Designing a minibinder for a bacterial SRPBCC domain protein

The surface to be covered on this bacterial SRPBCC domain-containing protein is made of several loops, a few strands and a stretch of helix. The binder is a helical miniprotein of 72 residues. All structures and binding effects here are computed, not measured, and could be mistaken.

Target: MTKSNEQEKIEPFVISRVFDAPRELVFKAFTEPERMKEWWGPKGFKGIAGEMDLRPGGRYHYGLQAPDGSIMWGLFVYREVSAPERIVLVNSFSDAEGGLTRHPMNPKWPLRMLSIFTFEDVGSGKTKLTVSWTPIEESAEEREVFEQARPSMTQGWSGTFGQLESYLGALQKGE

Starting binder: QKLSPEEIKERVFRQIRRIYSEFSRENGDDDPESVEKLRRKMLSYTREFLAEHSDDADEVIESLESFFFWIF

In silico complex, binder last:
Amino acid sequence: MTKSNEQEKIEPFVISRVFDAPRELVFKAFTEPERMKEWWGPKGFKGIAGEMDLRPGGRYHYGLQAPDGSIMWGLFVYREVSAPERIVLVNSFSDAEGGLTRHPMNPKWPLRMLSIFTFEDVGSGKTKLTVSWTPIEESAEEREVFEQARPSMTQGWSGTFGQLESYLGALQKGE
Amino acid sequence: QKLSPEEIKERVFRQIRRIYSEFSRENGDDDPESVEKLRRKMLSYTREFLAEHSDDADEVIESLESFFFWIF
Repeated sequence: MTKSNEQEKIEPFVISRVFDAPRELVFKAFTEPERMKEWWGPKGFKGIAGEMDLRPGGRYHYGLQAPDGSIMWGLFVYREVSAPERIVLVNSFSDAEGGLTRHPMNPKWPLRMLSIFTFEDVGSGKTKLTVSWTPIEESAEEREVFEQARPSMTQGWSGTFGQLESYLGALQKGE
Repeated sequence: QKLSPEEIKERVFRQIRRIYSEFSRENGDDDPESVEKLRRKMLSYTREFLAEHSDDADEVIESLESFFFWIF
């Protein structure tokens, strides 16, 4: 056992938002690949959905196509799927074949990020989504990168929540 | 002929990929200072390009800011 394993626990990054949509719909936005590809990713990117195997050990390999046609790939490996209230997964960047890769712009970004999504029915057709991110199996350098990135993660997740909010709003107007 | 917002986004992202490729070839990986230099170079190019080409750059800026928060 090294001295780095004896250091303090890392605090998760946690962010929440209340969405004007029923919990089942918000949960489906995360668990149906044809829905997830419409909102998951940077603004202006096109989602490419693979098969989504929603069970412990199952995988979801996806692509995010930039306006120049290049594709950024990602991989979820599920640990828990408890409909309609909770998803636990490990999030990583990947290659086109579904292999794990380092972050393309910062190779010290944690290779594996434990991601916990919780969905709370808060009444009146509204859902509180909470996202918890914690690096796992990280090096000391990866931990430091994660700590320095907390403001960026707030801003990035706020943007991603905005895209989900727009997606959910568009669906309900179509009713 | 004027460029559409889609053409502007395509050209900006293509050049961003070129900057990344050149940077990676010259500097290798694993250096936090190098990553920040790369980010600044990408943003500088983008600001200069948009200043030259667009009265309607807001959508491109939003896409790039969203992209940068996803990867930086």

Each trial modifies the current lead, initially the starting binder, and is judged against it. Substitutions always refer to the binder.

1. Pro32Phe falls in the binder's second helix. The starting design has no reliable placement on the target, so Pro32 has no assignable contacts. Would you estimate that Pro32Phe improves, impairs or maintains binding? Prediction: Likely maintains. The placement stays uncertain, so one added aromatic ring seems insufficient to anchor the binder. The starting design remains the current lead.

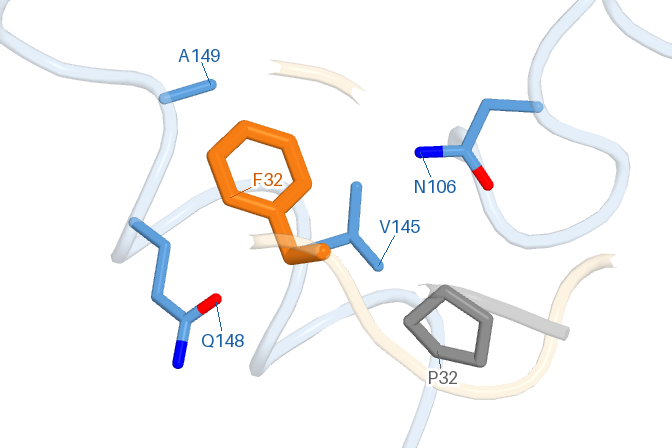
Pro32Phe with target Val145, Gln148 and Ala149; in close-ups the old side chain is gray, the new one orange and the target's residues blue. In every panel, a dashed line is a polar contact in that particular model; the description keeps to bonds found in a majority of the models.

2. Arg14Thr + Phe67Asp alters the first and third helices, again with no dependable contacts to go on. Keep or toss, binding-wise? Prediction: Toss; binding worsens. The complex is still unresolved, so contacts cannot explain the decline. Threonine and aspartate are both mediocre helix formers, which may contribute.

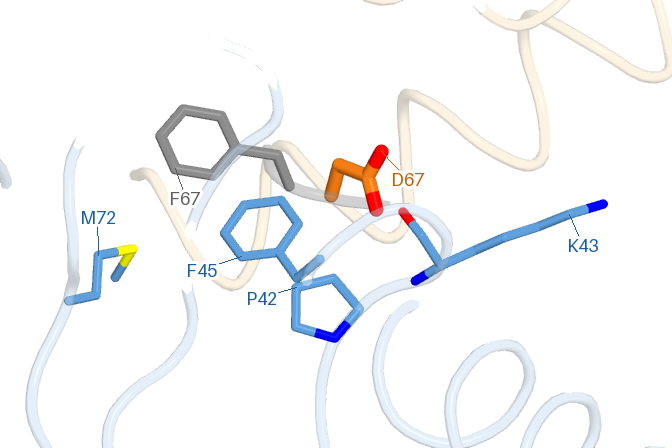
Phe67Asp with target Pro42, Lys43, Phe45 and Met72.

3. Pro32Phe + Ile71Tyr + Phe72Gln changes the second helix and the two residues ending the binder's tail, none with established contacts. Is binding enhanced in this variant? Prediction: Yes, enhanced. A credible complex appears, and this becomes the current lead. Phe32 lies against target Val145, Gln148 and Ala149, while Tyr71 nestles among target His103, Trp109, Trp133 and Ser152. Gln72 meets target Trp40, Trp133 and Trp157, and hydrogen-bonds to Thr160 and, through backbone, to Asn91. Since Pro32Phe alone made little difference, the tail probably matters, offering polar groups to a site that mixes rings with hydrogen-bonding partners.

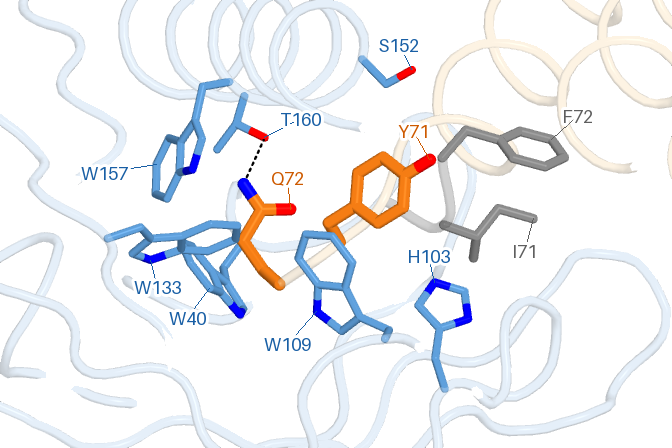
Ile71Tyr and Phe72Gln overlaid with target Trp40, His103, Trp109, Trp133, Trp157 and Thr160.

4. Lys9Arg + Phe13Asp + Phe68Ile spans the first and third helices. Lys9 touches target Pro67, Phe13 rests against target Phe45, Pro67 and Asp68, and Phe68 grazes target Met105. Is complex formation favoured or disfavoured? Prediction: Strongly disfavoured. The binder loses its defined position, and the variant is dropped. Phe13Asp is a plausible culprit, removing a ring and putting negative charge near the target's Asp68, but it is not tested alone.

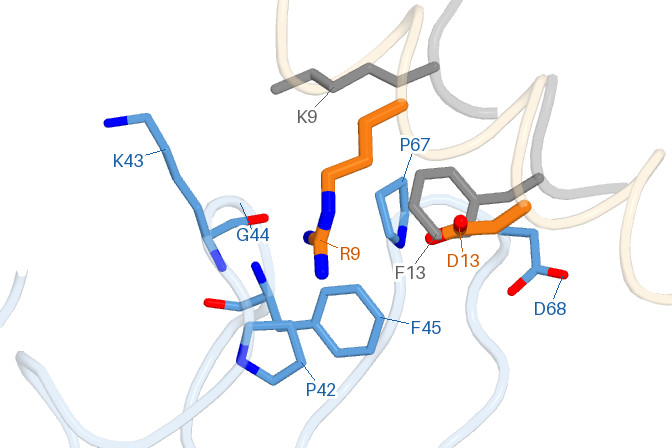
Lys9Arg and Phe13Asp overlaid with target Phe45, Pro67 and Asp68.

5. Ser66Ile + Phe69Met lies in the third helix. Ser66 sits against target Pro42 and Lys43, hydrogen-bonding to the latter's backbone, and Phe69 leans on target Ser152 and Gln155. Does the pair improve, impair or maintain binding? Prediction: Likely impairs, severely. No dependable arrangement survives, so the current lead stands. Isoleucine lacks serine's hydroxyl and may crowd the target loop, while flexible methionine may fit less well than a flat ring.

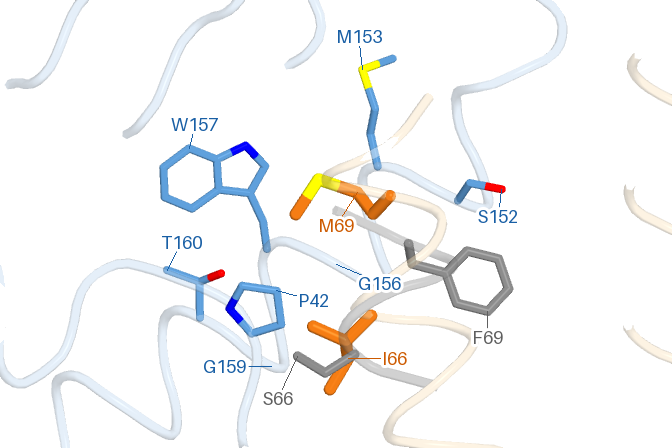
Ser66Ile and Phe69Met with target Pro42, Ser152 and Gly156.

6. Trp70Ser + Tyr71Leu changes the tail. Trp70 contacts target Trp40, Gly41, Pro42, Leu64, Met72 and Phe93, with a backbone hydrogen bond to His103. Tyr71 lies among target His103, Trp109, Trp133 and Ser152. For binding, is this one to keep or toss? Prediction: Toss; binding worsens greatly. The model can no longer seat the binder. Serine presumably leaves a largely hydrophobic space empty, and leucine cannot reproduce tyrosine's flat face.

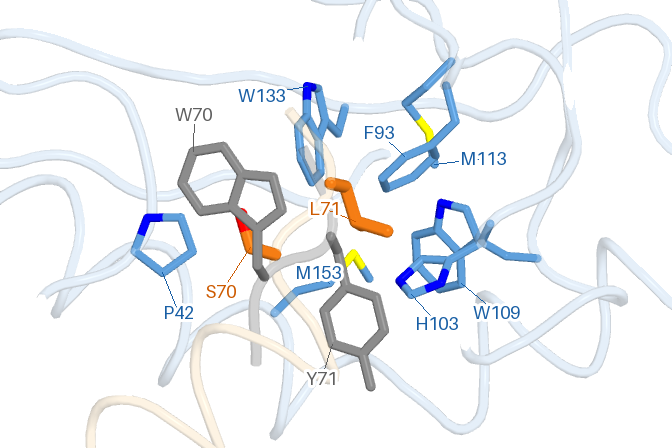
Trp70Ser and Tyr71Leu with target Pro42, Phe93, His103, Trp109 and Trp133.

7. Tyr71Phe + Gln72Lys removes the hydroxyl from the ring beside target His103 and Trp109, and replaces the glutamine that hydrogen-bonds to target Thr160. Does this variant enhance binding? Prediction: No, it is greatly diminished. The placement becomes uncertain and neither substitution is retained. Lysine's charge may be costly to bury among the target's tryptophans, though the missing hydroxyl could also matter.

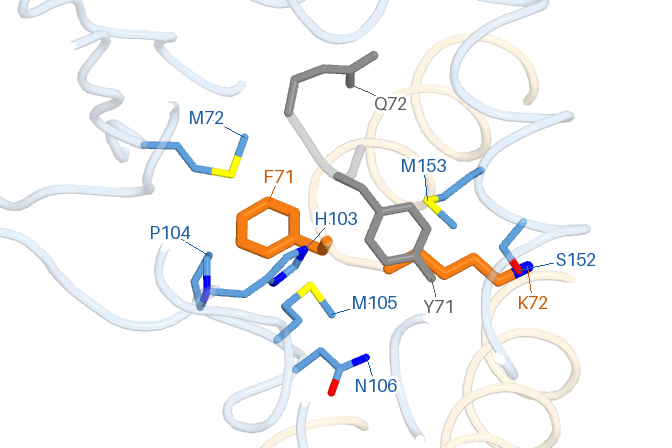
Tyr71Phe and Gln72Lys overlaid with target His103, Met105 and Ser152.

8. Trp70Ser + Tyr71His again replaces the tryptophan beside target Pro42 and Phe93, now with a smaller ring for the tyrosine beside target Trp109 and Trp133. Is the complex favoured or disfavoured? Prediction: Heavily disfavoured. No clear binding mode remains, and the current lead stays. Both Trp70Ser variants fare badly, which points toward the tryptophan, although each also sacrifices Tyr71.

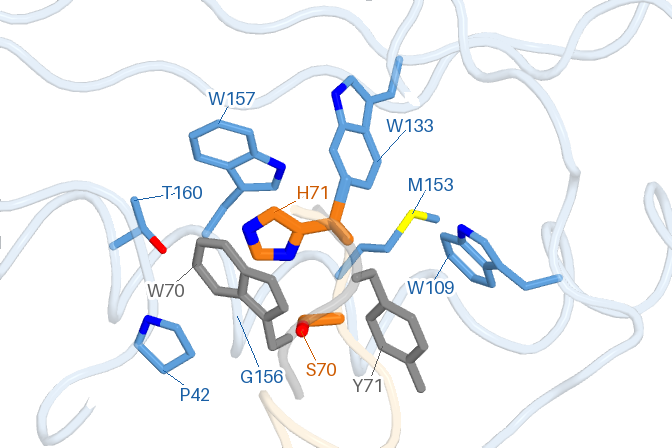
Trp70Ser and Tyr71His with target Pro42, Trp109, Trp133 and Trp157.

9. Arg39His + Glu65Leu + Gln72Tyr alters two helix residues and the tail. Arg39 only brushes target Met105, as Glu65 does target Gln155, whereas Gln72 is surrounded by target tryptophans and bonded to Asn91 and Thr160. Would you expect binding to be improved, impaired or maintained? Prediction: Likely impaired, by a wide margin. The complex loses definition, and the variant is set aside. Tyrosine may be too bulky and rigid for glutamine's place, but the other substitutions could share responsibility.

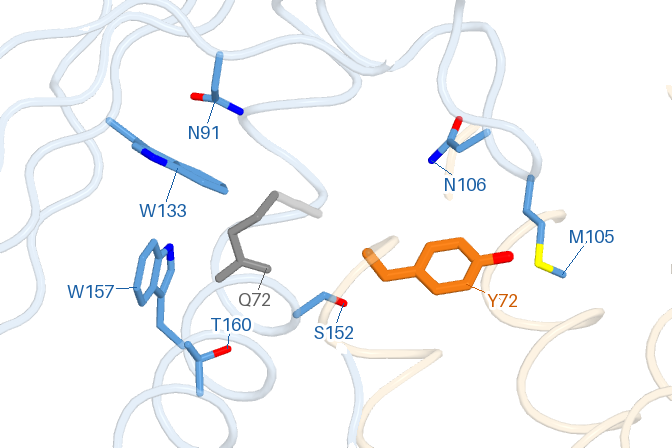
Gln72Tyr overlaid with target Asn91, Trp133, Trp157 and Thr160.

10. Phe32Leu + Phe67Leu + Tyr71Ile exchanges three rings for aliphatic side chains. Phe32 covers target Val145, Gln148 and Ala149; Phe67 meets target Phe45, Met72 and Met105; Tyr71 adjoins target Trp109 and Trp133. Keep or toss, as far as binding goes? Prediction: Toss; binding is much worse. The binder has no settled position. Hydrophobicity alone appears insufficient, and ring size or shape probably matters at one or more of these sites.

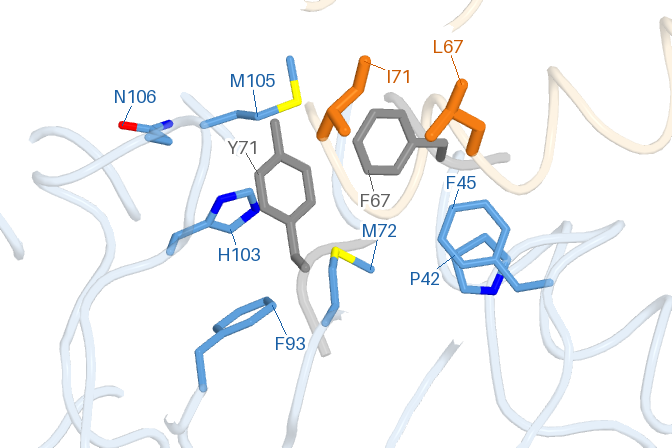
Phe67Leu and Tyr71Ile overlaid with target Phe45, Met72, His103 and Met105.

11. Gln72Phe restores the original terminal residue, replacing the glutamine held between target Trp40, Trp133, Trp157, Asn91 and Thr160. Is binding enhanced? Prediction: No, diminished. This single substitution is enough to make the placement unreliable, so Gln72 stays. Despite its aromatic lining, the site seems to prefer a slim, neutral amide that can hydrogen-bond to Thr160. That reading also fits the lysine and tyrosine variants.

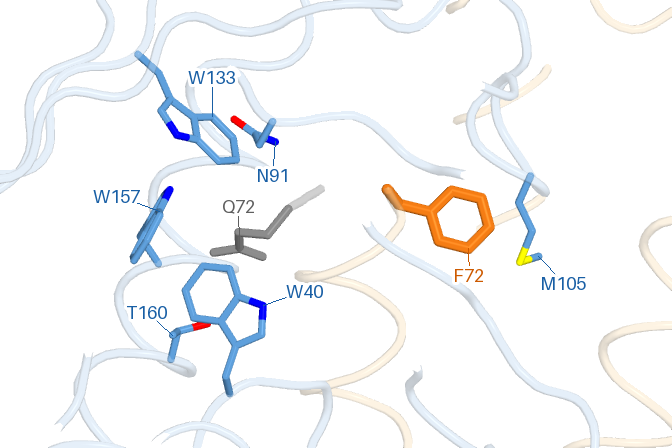
Gln72Phe overlaid with target Trp40, Asn91, Trp133, Trp157 and Thr160.

12. Ser24Leu + Phe67Tyr changes a first-helix serine with no consistent target contact and the ring against target Phe45, Met72 and Met105. Is complex formation favoured or disfavoured? Prediction: Favoured. The variant becomes the current lead. Tyr67 keeps the same partners, and Leu24 just reaches target Pro107. Elsewhere, binder Asp29 gains contact with target Lys108, while binder Glu62 loses contact with target Lys43. These small shifts do not clearly explain the gain, and neither substitution can be credited alone.

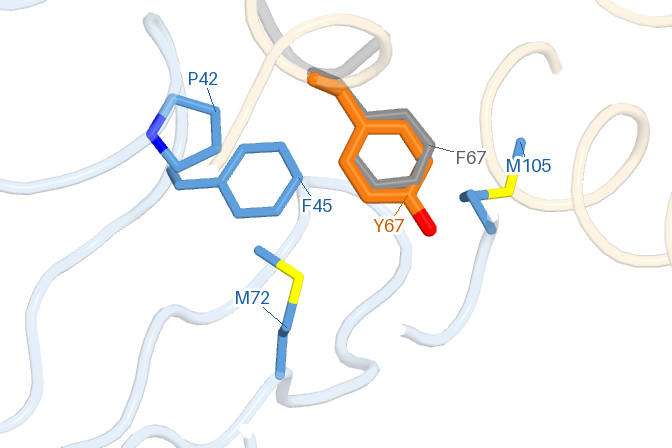
Phe67Tyr with target Pro42, Phe45, Met72 and Met105.

13. Asp30Pro sits in the loop between the binder's first two helices, where the aspartate lightly touches target Lys108. Do you estimate that it improves, impairs or maintains binding? Prediction: Likely improves. Pro30 rests against target Pro107, and binder Leu24 now settles against that residue too. Proline may stiffen the loop while supplying a nonpolar surface suited to the target's proline ring. This is now the current lead.

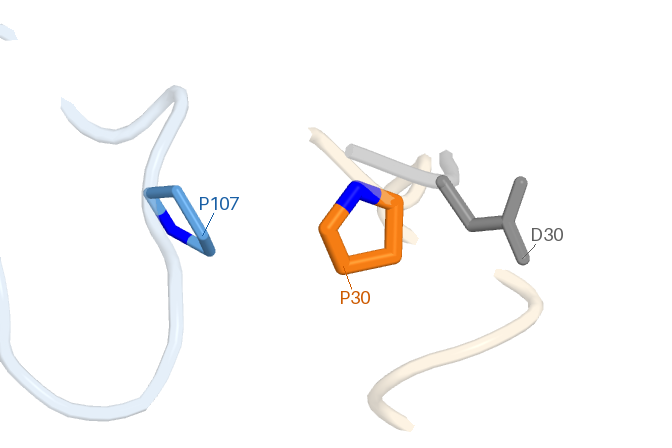
Asp30Pro with target Pro107.

14. Tyr67Ser + Phe68Met replaces neighbouring rings in the third helix. Tyr67 contacts target Phe45, Met72 and Met105, and Phe68 by now lies against Met105 as well. Binding-wise, keep or toss? Prediction: Toss; binding worsens sharply. Ser67 retains only Phe45, Met68 makes no lasting contact, and binder Ser66 stops pressing against target Lys43. Uncovering the target's two methionines is the likely cost.

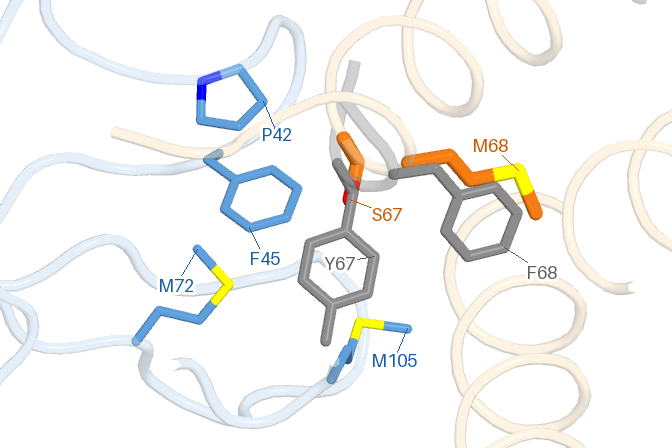
Tyr67Ser and Phe68Met with target Phe45, Met72 and Met105.

15. Tyr20Thr + Phe69His changes a first-helix residue touching target Met105 and the third-helix ring against target Ser152 and Gln155. Is binding enhanced by this pair? Prediction: Yes, enhanced. Both substitutions are carried forward. Thr20 still touches Met105, which binder Val35 now reaches too. His69 keeps both of phenylalanine's neighbours and adds hydrogen bonds to them. A polar ring plausibly suits these polar partners, though Thr20 may contribute to the gain.

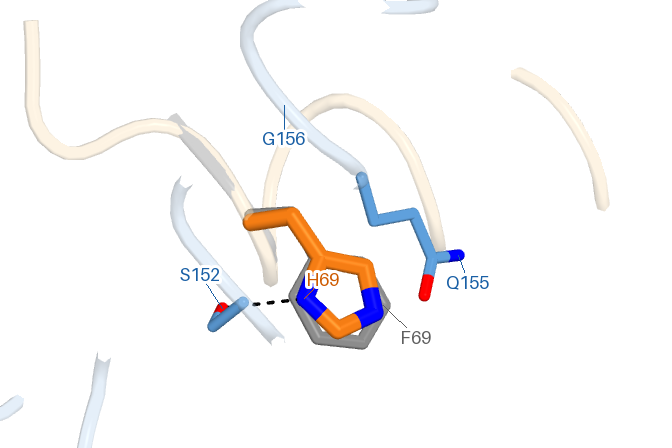
Phe69His with target Ser152, Gln155 and Gly156.

The best design overall comes from trial 15 and carries Tyr20Thr + Ser24Leu + Asp30Pro + Pro32Phe + Phe67Tyr + Phe69His + Ile71Tyr + Phe72Gln. It is predicted to bind far better than the start, with a confidently modelled interface.

Final binder: QKLSPEEIKERVFRQIRRITSEFLRENGDPDFESVEKLRRKMLSYTREFLAEHSDDADEVIESLESYFHWYQ

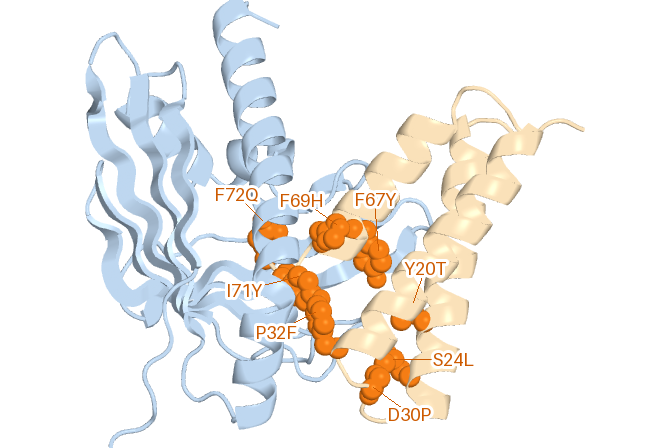
The final complex, with the target pale blue, the binder pale orange and side chains that differ from the start as orange spheres.

For this target, the predictions favour a binder anchored by its tail: a large tryptophan at 70 against target Pro42, Leu64 and Phe93, tyrosine at 71 beside target His103 and Trp109, and a neutral glutamine at 72 bonding to target Thr160. In the third helix, they favour a small hydrogen-bonding serine at 66, aromatic rings at 67 and 68 over the target's methionines, and histidine at 69 facing target Ser152 and Gln155.

Around this core, the models favour nonpolar cover from binder Phe13 on target Phe45 and Pro67, and from binder Leu24 and Pro30 on target Pro107. Binder Arg17 and Glu62 add salt bridges to target Asp68 and Lys43, respectively, though neither is tested by substitution.

The predictions argue against losing the rings at binder positions 13, 67, 68, 70 and 71, adding branched bulk at 66, or placing a ring or positive charge at 72. Most of these warnings rest on combined substitutions; only glutamine's advantage over phenylalanine at 72 and proline's over aspartate at 30 are isolated.